Biochemist: The target is the REDY-like protein HapK from Phyllobacteriaceae, and the binder is a 91-residue minibinder.
Target sequence: MSPTRTEATMRRMLVFFSLKPETDPKAYEEWARTVDIPEVNAFDSVASFTVHRCASTVGDKPSPHDYVEILDVSDPQAFDEDLVSDTMKALARDFAQYAEPPAFVWTEPL
Starting binder, our first reference: MKKEKLDEIVDVLYRLKRLLGRLGIDEPNEEAIKIAEDLEPLAELDEVDLSDDDKDYIKYQISLIVANVEEGGNAQKVVEAAAEDIEEIIQ

Structural biologist: Everything we say here about structure and binding is a computer prediction; none of it has been measured in a laboratory.

Biochemist: Take S63I, in the middle of the binder's helix 3. Would this candidate bind the target weaker than the reference, or stronger?

Structural biologist: Weaker, most likely, so the predictions keep the reference as it is. The binder's S63 side chain hydrogen-bonds to the backbone of the target's P102 and packs on its F104. I63 still packs on F104 and adds P101, but it has no polar group to replace that hydrogen bond, which may be the cost.

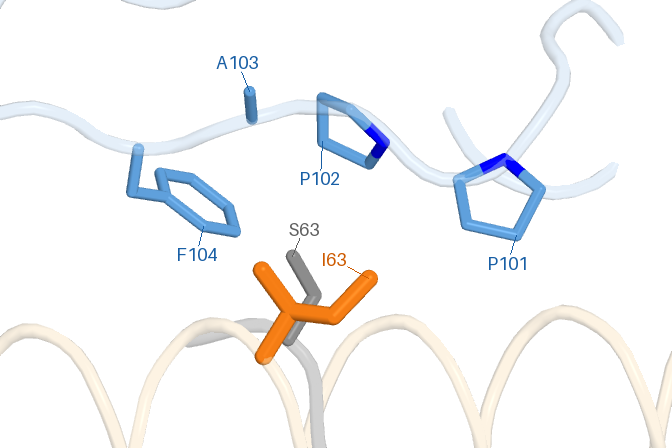
Close-up of S63I, with the old side chain gray, the new one orange and the target's P101, P102, A103 and F104 blue. Each close-up shows one of several predicted models, with close polar atoms joined by dashes; the text goes by what most predictions agree on, which may be fewer bonds.

Biochemist: Now imagine a version that differs from the reference only by N68Y, further along helix 3. How would its affinity compare?

Structural biologist: Higher predicted affinity than the reference, so Y68 is carried forward. N68 hydrogen-bonds to the target's W106. Y68 gives that up, but hydrogen-bonds to the target's D80 and packs on D80, L83 and W106. A large aromatic ring that also carries a hydroxyl probably suits this mix of greasy and acidic neighbors.

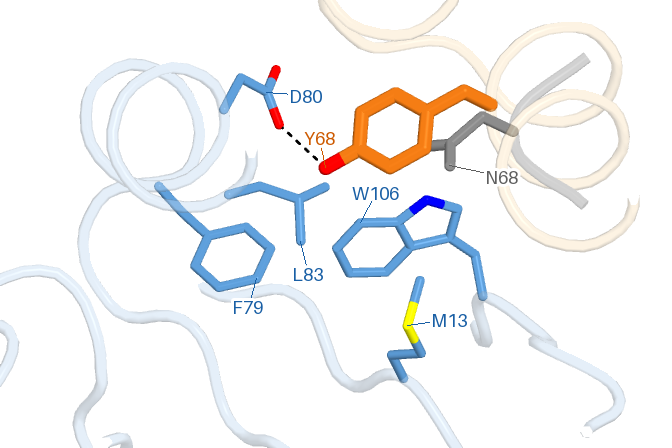
Close-up of N68Y, with the target's M13, F79, D80, L83 and W106.

Biochemist: Same position, now Y68E. Does that candidate hold on to the target more tightly?

Structural biologist: Seemingly not; its predicted grip loosens, and Y68 stays. E68 hydrogen-bonds to W106 and still packs on it, but loses the tyrosine's contacts with D80 and L83. It also puts a negative charge close to D80, itself negative, and that repulsion is a likely reason for the loss.

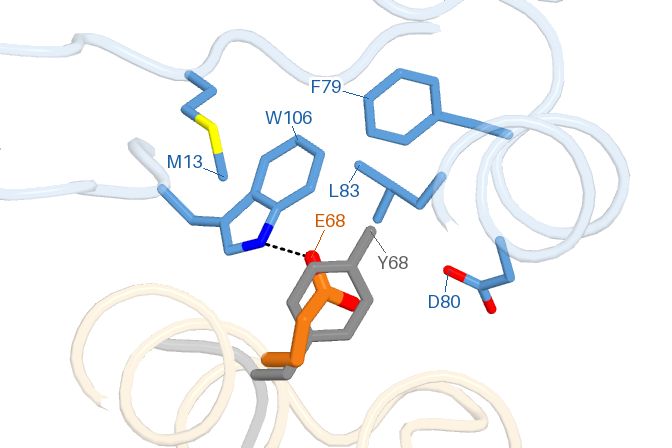
Close-up of Y68E, with the target's M13, F79, D80, L83 and W106.

Biochemist: What's G24A likely to do to binding? That one is in a binder loop.

Structural biologist: Likely nothing, by the predictions, so the reference keeps G24. Neither the glycine nor the alanine makes a steady contact with the target, and one extra methyl group there seems to have nothing to act on.

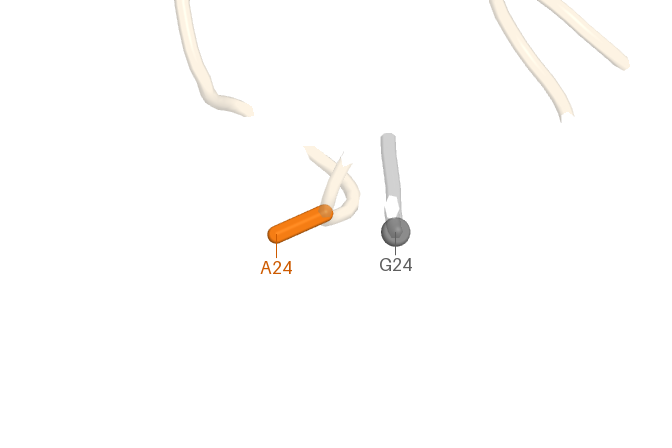
Close-up of G24A, where no target residue is close enough to be drawn.

Biochemist: Next, three changes together: Y60T and E71S in helix 3, and A81L in helix 4. Weaker than the reference, or stronger?

Structural biologist: Weaker, most likely, and by a large predicted margin; all three are dropped. Y60 packs on the target's A92, F95, P102 and F104, while T60 keeps only P102 and F104. S71 still packs on W106 but loses a backbone hydrogen bond to R11. L81 packs on V84, just as A81 does. The shrunken side chain at 60 may matter most, but the trial can't separate the three.

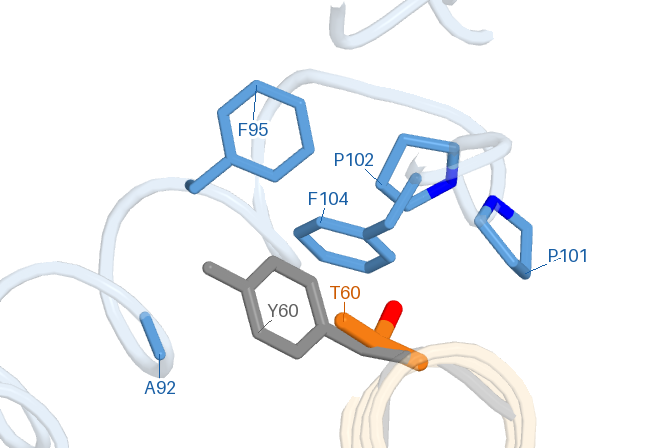
Close-up of Y60T, with the target's A92, F95, P101, P102 and F104.

Biochemist: Then take E71R alone, near the end of helix 3. How would its affinity compare with the reference's?

Structural biologist: Comparable predicted affinity, roughly unchanged, so E71 remains. R71 gains a salt bridge with the target's D80 and still packs on W106. Against that, the backbone hydrogen bond to R11 goes, and two positive charges now sit near each other. The gain and the costs may cancel out.

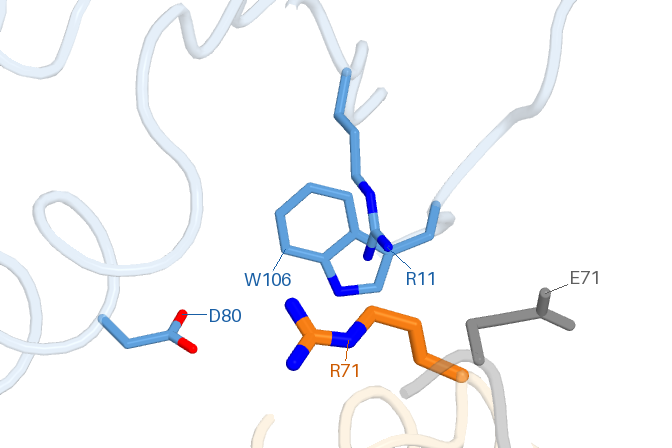
Close-up of E71R, with the target's R11, D80 and W106.

Biochemist: A pair now: D53Q, early in helix 3, with V78L in helix 4. Does this candidate hold on more tightly?

Structural biologist: Seemingly yes, in the predictions, and both changes are carried forward. D53 has a salt bridge with the target's K20 and packs on Q97. Q53 swaps the salt bridge for a side-chain hydrogen bond to the backbone of R93, and packs on A96 and Q97. V78 only grazes L83 and V84, whereas L78 packs firmly on L83. The longer greasy side chain may help there, though the two changes were never tested apart.

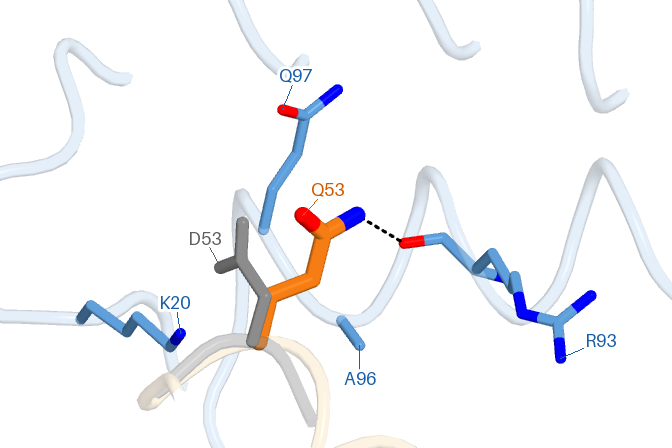
Close-up of D53Q, with the target's K20, R93, A96 and Q97.

Biochemist: What are Q53E, Y60F and Y68S, all in helix 3, likely to do to binding together?

Structural biologist: Likely diminish it, the predictions say, so the reference stands. E53 loses the bond to R93's backbone and just touches Q97. F60 keeps all four of the tyrosine's packing partners. S68 gives up L83 and hardly reaches W106, and the backbone hydrogen bonds from the binder's E71 and G72 to R11 disappear. Lost contact at 53 and 68 is a plausible cause, but no single change can be blamed.

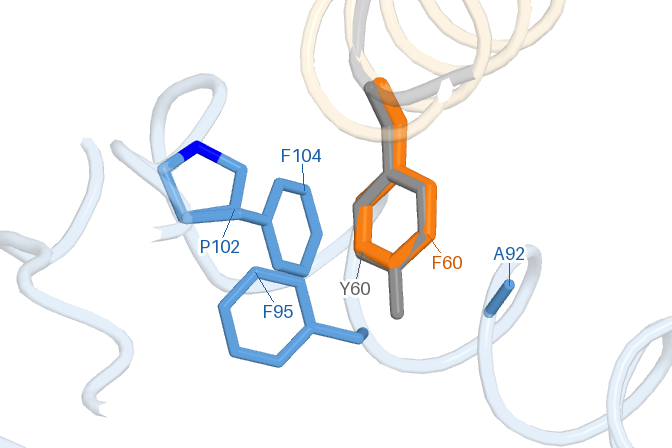
Close-up of Y60F, with the target's A92, F95, P102 and F104.

Biochemist: A81S, on helix 4. Weaker or stronger than the reference?

Structural biologist: Probably neither; the predicted binding is roughly equal, and A81 stays. S81 still packs on the target's V84 and adds a hydrogen bond to K89. That bond may bring little net gain, since both groups can bond to water instead.

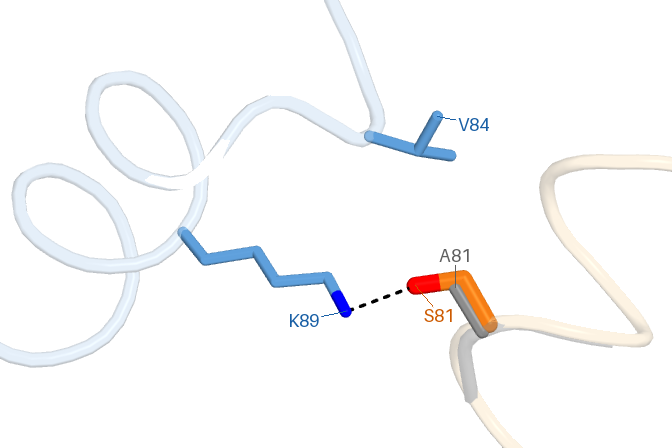
Close-up of A81S, with the target's V84 and K89.

Biochemist: Imagine a version with Y68S and E71A in helix 3, plus A75F in the loop before helix 4. How does its affinity compare?

Structural biologist: Higher predicted affinity than the reference, and all three are carried forward. A75 has no steady contact, but F75 packs on the target's P76, F79, D80, L83 and W106. S68 trades the tyrosine's packing for a hydrogen bond to W106, and A71 still packs on W106. The backbones of Q76 and K77 now hydrogen-bond to D80, while those of residues 71 and 72 lose R11. The new aromatic ring among greasy neighbors is the likeliest source of the gain, although the trial doesn't isolate it.

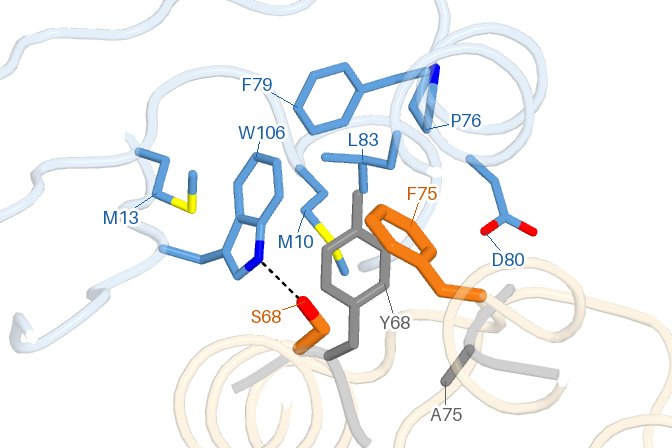
Close-up of A75F and Y68S, with the target's M10, M13, P76, F79, D80, L83 and W106.

Biochemist: Does a candidate with A71M in helix 3 and D85W in helix 4 hold on more tightly?

Structural biologist: Seemingly not; its predicted grip loosens, and neither change is kept. M71 packs on R11 as well as W106, so that side gains contact. D85, however, has a salt bridge with the target's K89, and W85 replaces it with little more than a brush against R93. Losing the charge pair may outweigh the rest, but the two changes came together.

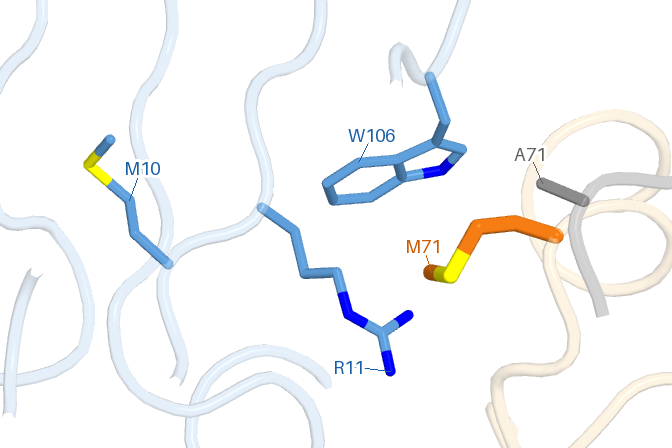
Close-up of A71M, with the target's M10, R11 and W106.

Biochemist: What's D56F in helix 3, joined by G73I in the loop after it, likely to do to binding?

Structural biologist: Likely enhance it, according to the predictions, so both are carried forward. D56 has a salt bridge with K20 but also sits close to the target's E100, another negative charge. F56 packs on F95, A96, E100 and P101 instead. G73 barely meets M10, while I73 packs on R11 and W106. Elsewhere, the binder's I25 now packs on P76 and Q77, though D54 loses a salt bridge with R93 and Y57 loses its packing on A92 and R93. Added greasy surface at both positions probably helps, in shares we can't assign.

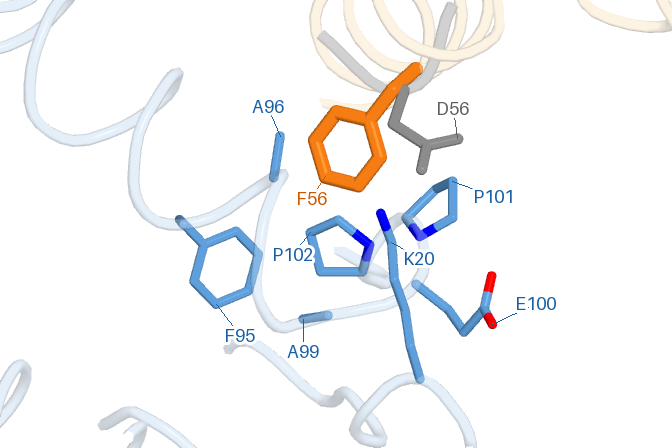
Close-up of D56F, with the target's K20, F95, A96, A99, E100, P101 and P102.

Biochemist: Another trio: Y60E in helix 3, with A81P and D85E in helix 4. Weaker than the reference, or stronger?

Structural biologist: Weaker, most likely, and far weaker in the predictions; the reference is unchanged. The model doesn't settle on a reliable placement for this candidate, so its new contacts can't be read. In the reference, Y60 packs on A92, F95, P102 and F104, A81 packs on V84, and D85 barely meets K89. A charge at 60 would suit those greasy neighbors poorly, and proline tends to disrupt helices. Either could contribute.

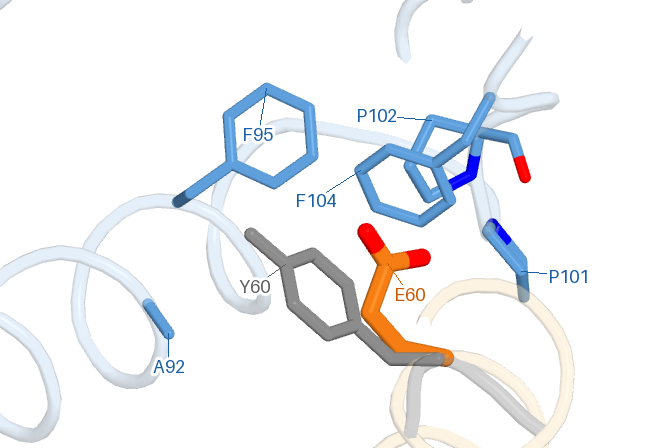
Close-up of Y60E, laid onto the earlier design's pose, with the target's A92, F95, P101, P102 and F104.

Biochemist: Now I73G and F75A, both in the loop between helices 3 and 4. How would the affinity compare?

Structural biologist: Far lower predicted affinity than the reference, so I73 and F75 stay. G73 and A75 make no steady contact with the target, which strips away the packing on R11, P76, F79, D80, L83 and W106. The binder's I25 also loses P76 and Q77, and D26 loses a salt bridge with R11; a regained salt bridge from D85 to K89 doesn't make up for it. Lost greasy contact is the probable reason, shared in unknown parts between the two positions.

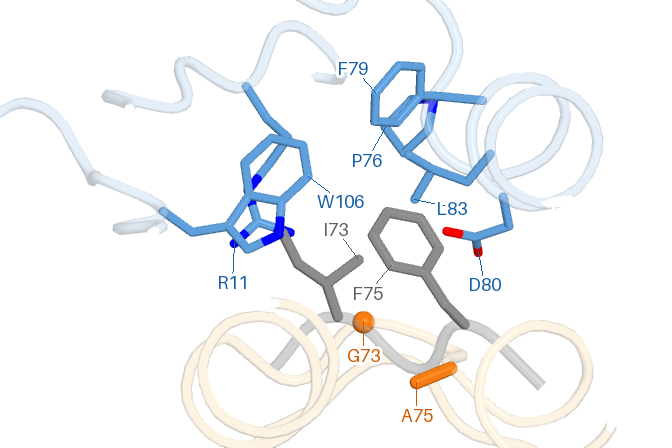
Close-up of F75A and I73G, with the target's R11, P76, F79, D80, L83 and W106.

Biochemist: Does the candidate with Q76N and K77N, at the start of helix 4, hold on more tightly?

Structural biologist: Seemingly not; its predicted grip stays similar, and the reference keeps Q76 and K77. Both residues hydrogen-bond to the target's D80 through their backbones, and both asparagines still do. N77 packs on D80 and V84, where K77 packs on D80 and E81. With the backbone bonds intact, the side chains may matter less.

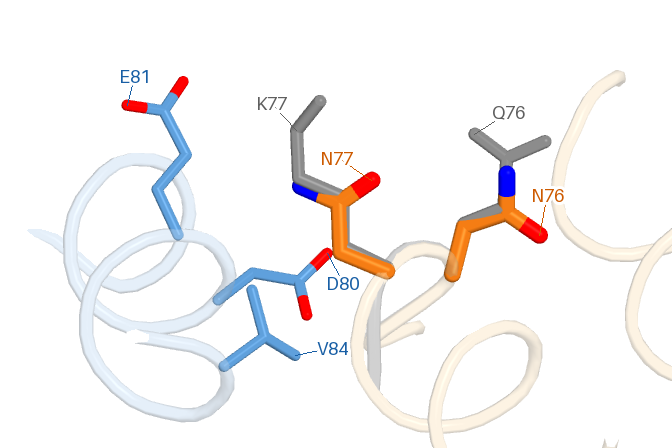
Close-up of K77N and Q76N, with the target's D80, E81 and V84.

Biochemist: What's S68V in helix 3 likely to do to binding?

Structural biologist: Likely diminish it, and by a large predicted margin, so S68 stays. S68 hydrogen-bonds to W106; V68 only packs on it, since its side chain can't form hydrogen bonds. I25 also loses P76, and D26 its salt bridge with R11. The missing polar group is the simplest explanation, though the size of the drop may owe something to those losses.

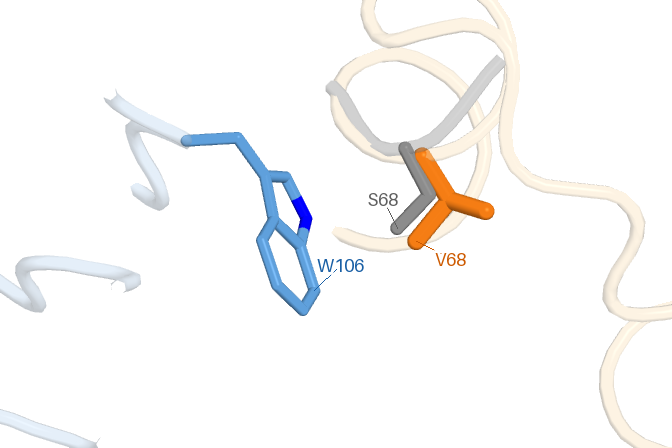
Close-up of S68V, with the target's W106.

Biochemist: And F75W, in the loop before helix 4: weaker than the reference, or stronger?

Structural biologist: Weaker, most likely, in the predictions, and F75 stays. The contacts don't explain it: W75 packs on the same five target residues as F75, and K77 even gains V84. Perhaps the larger ring system fits less comfortably.

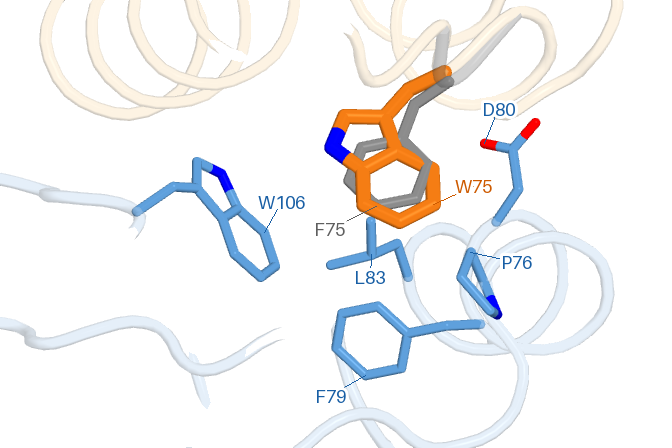
Close-up of F75W, with the target's P76, F79, D80, L83 and W106.

Biochemist: So which design ends up best?

Structural biologist: The reference that came out of D56F and G73I. It is predicted to bind far more strongly than the starting binder, and it carries D53Q, D56F, N68S, E71A, G73I, A75F and V78L.
Final binder: MKKEKLDEIVDVLYRLKRLLGRLGIDEPNEEAIKIAEDLEPLAELDEVDLSDQDKFYIKYQISLIVASVEAGINFQKLVEAAAEDIEEIIQ

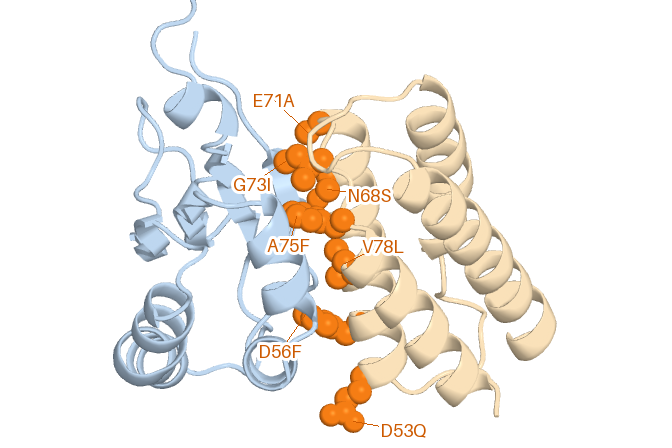
The whole final complex, with the target pale blue, the binder pale orange and the side chains that differ from the start shown as orange spheres.

Biochemist: What does this target want from a binder, then?

Structural biologist: The predictions favor greasy side chains from the loop between helices 3 and 4. F75 reaches P76, F79, D80, L83 and W106, and I73 covers R11 and W106. Removing both is very costly, and at 75 phenylalanine beats tryptophan.

Biochemist: And along helix 3?

Structural biologist: An aromatic at 60, against A92, F95, P102 and F104; threonine and glutamate there appear only in candidates that lose badly, always with other changes. F56 looks useful beside F95 and P101, though it arrived with I73. S63 is better than isoleucine. Position 68 depends on its surroundings: tyrosine beats asparagine before F75 is present, and once F75 and I73 are in place, serine clearly beats valine.

Biochemist: Helix 4?

Structural biologist: L78 on L83 looks favorable, though it came with Q53. A81 is fine small, as serine changes little. Positions 76 and 77 tolerate asparagine while their backbones still bond to D80.

Biochemist: What should a designer avoid?

Structural biologist: A negative charge at 68, near D80; losing the polar group at 63 or 68; and, with less certainty, a charge at 60 or a proline at 81.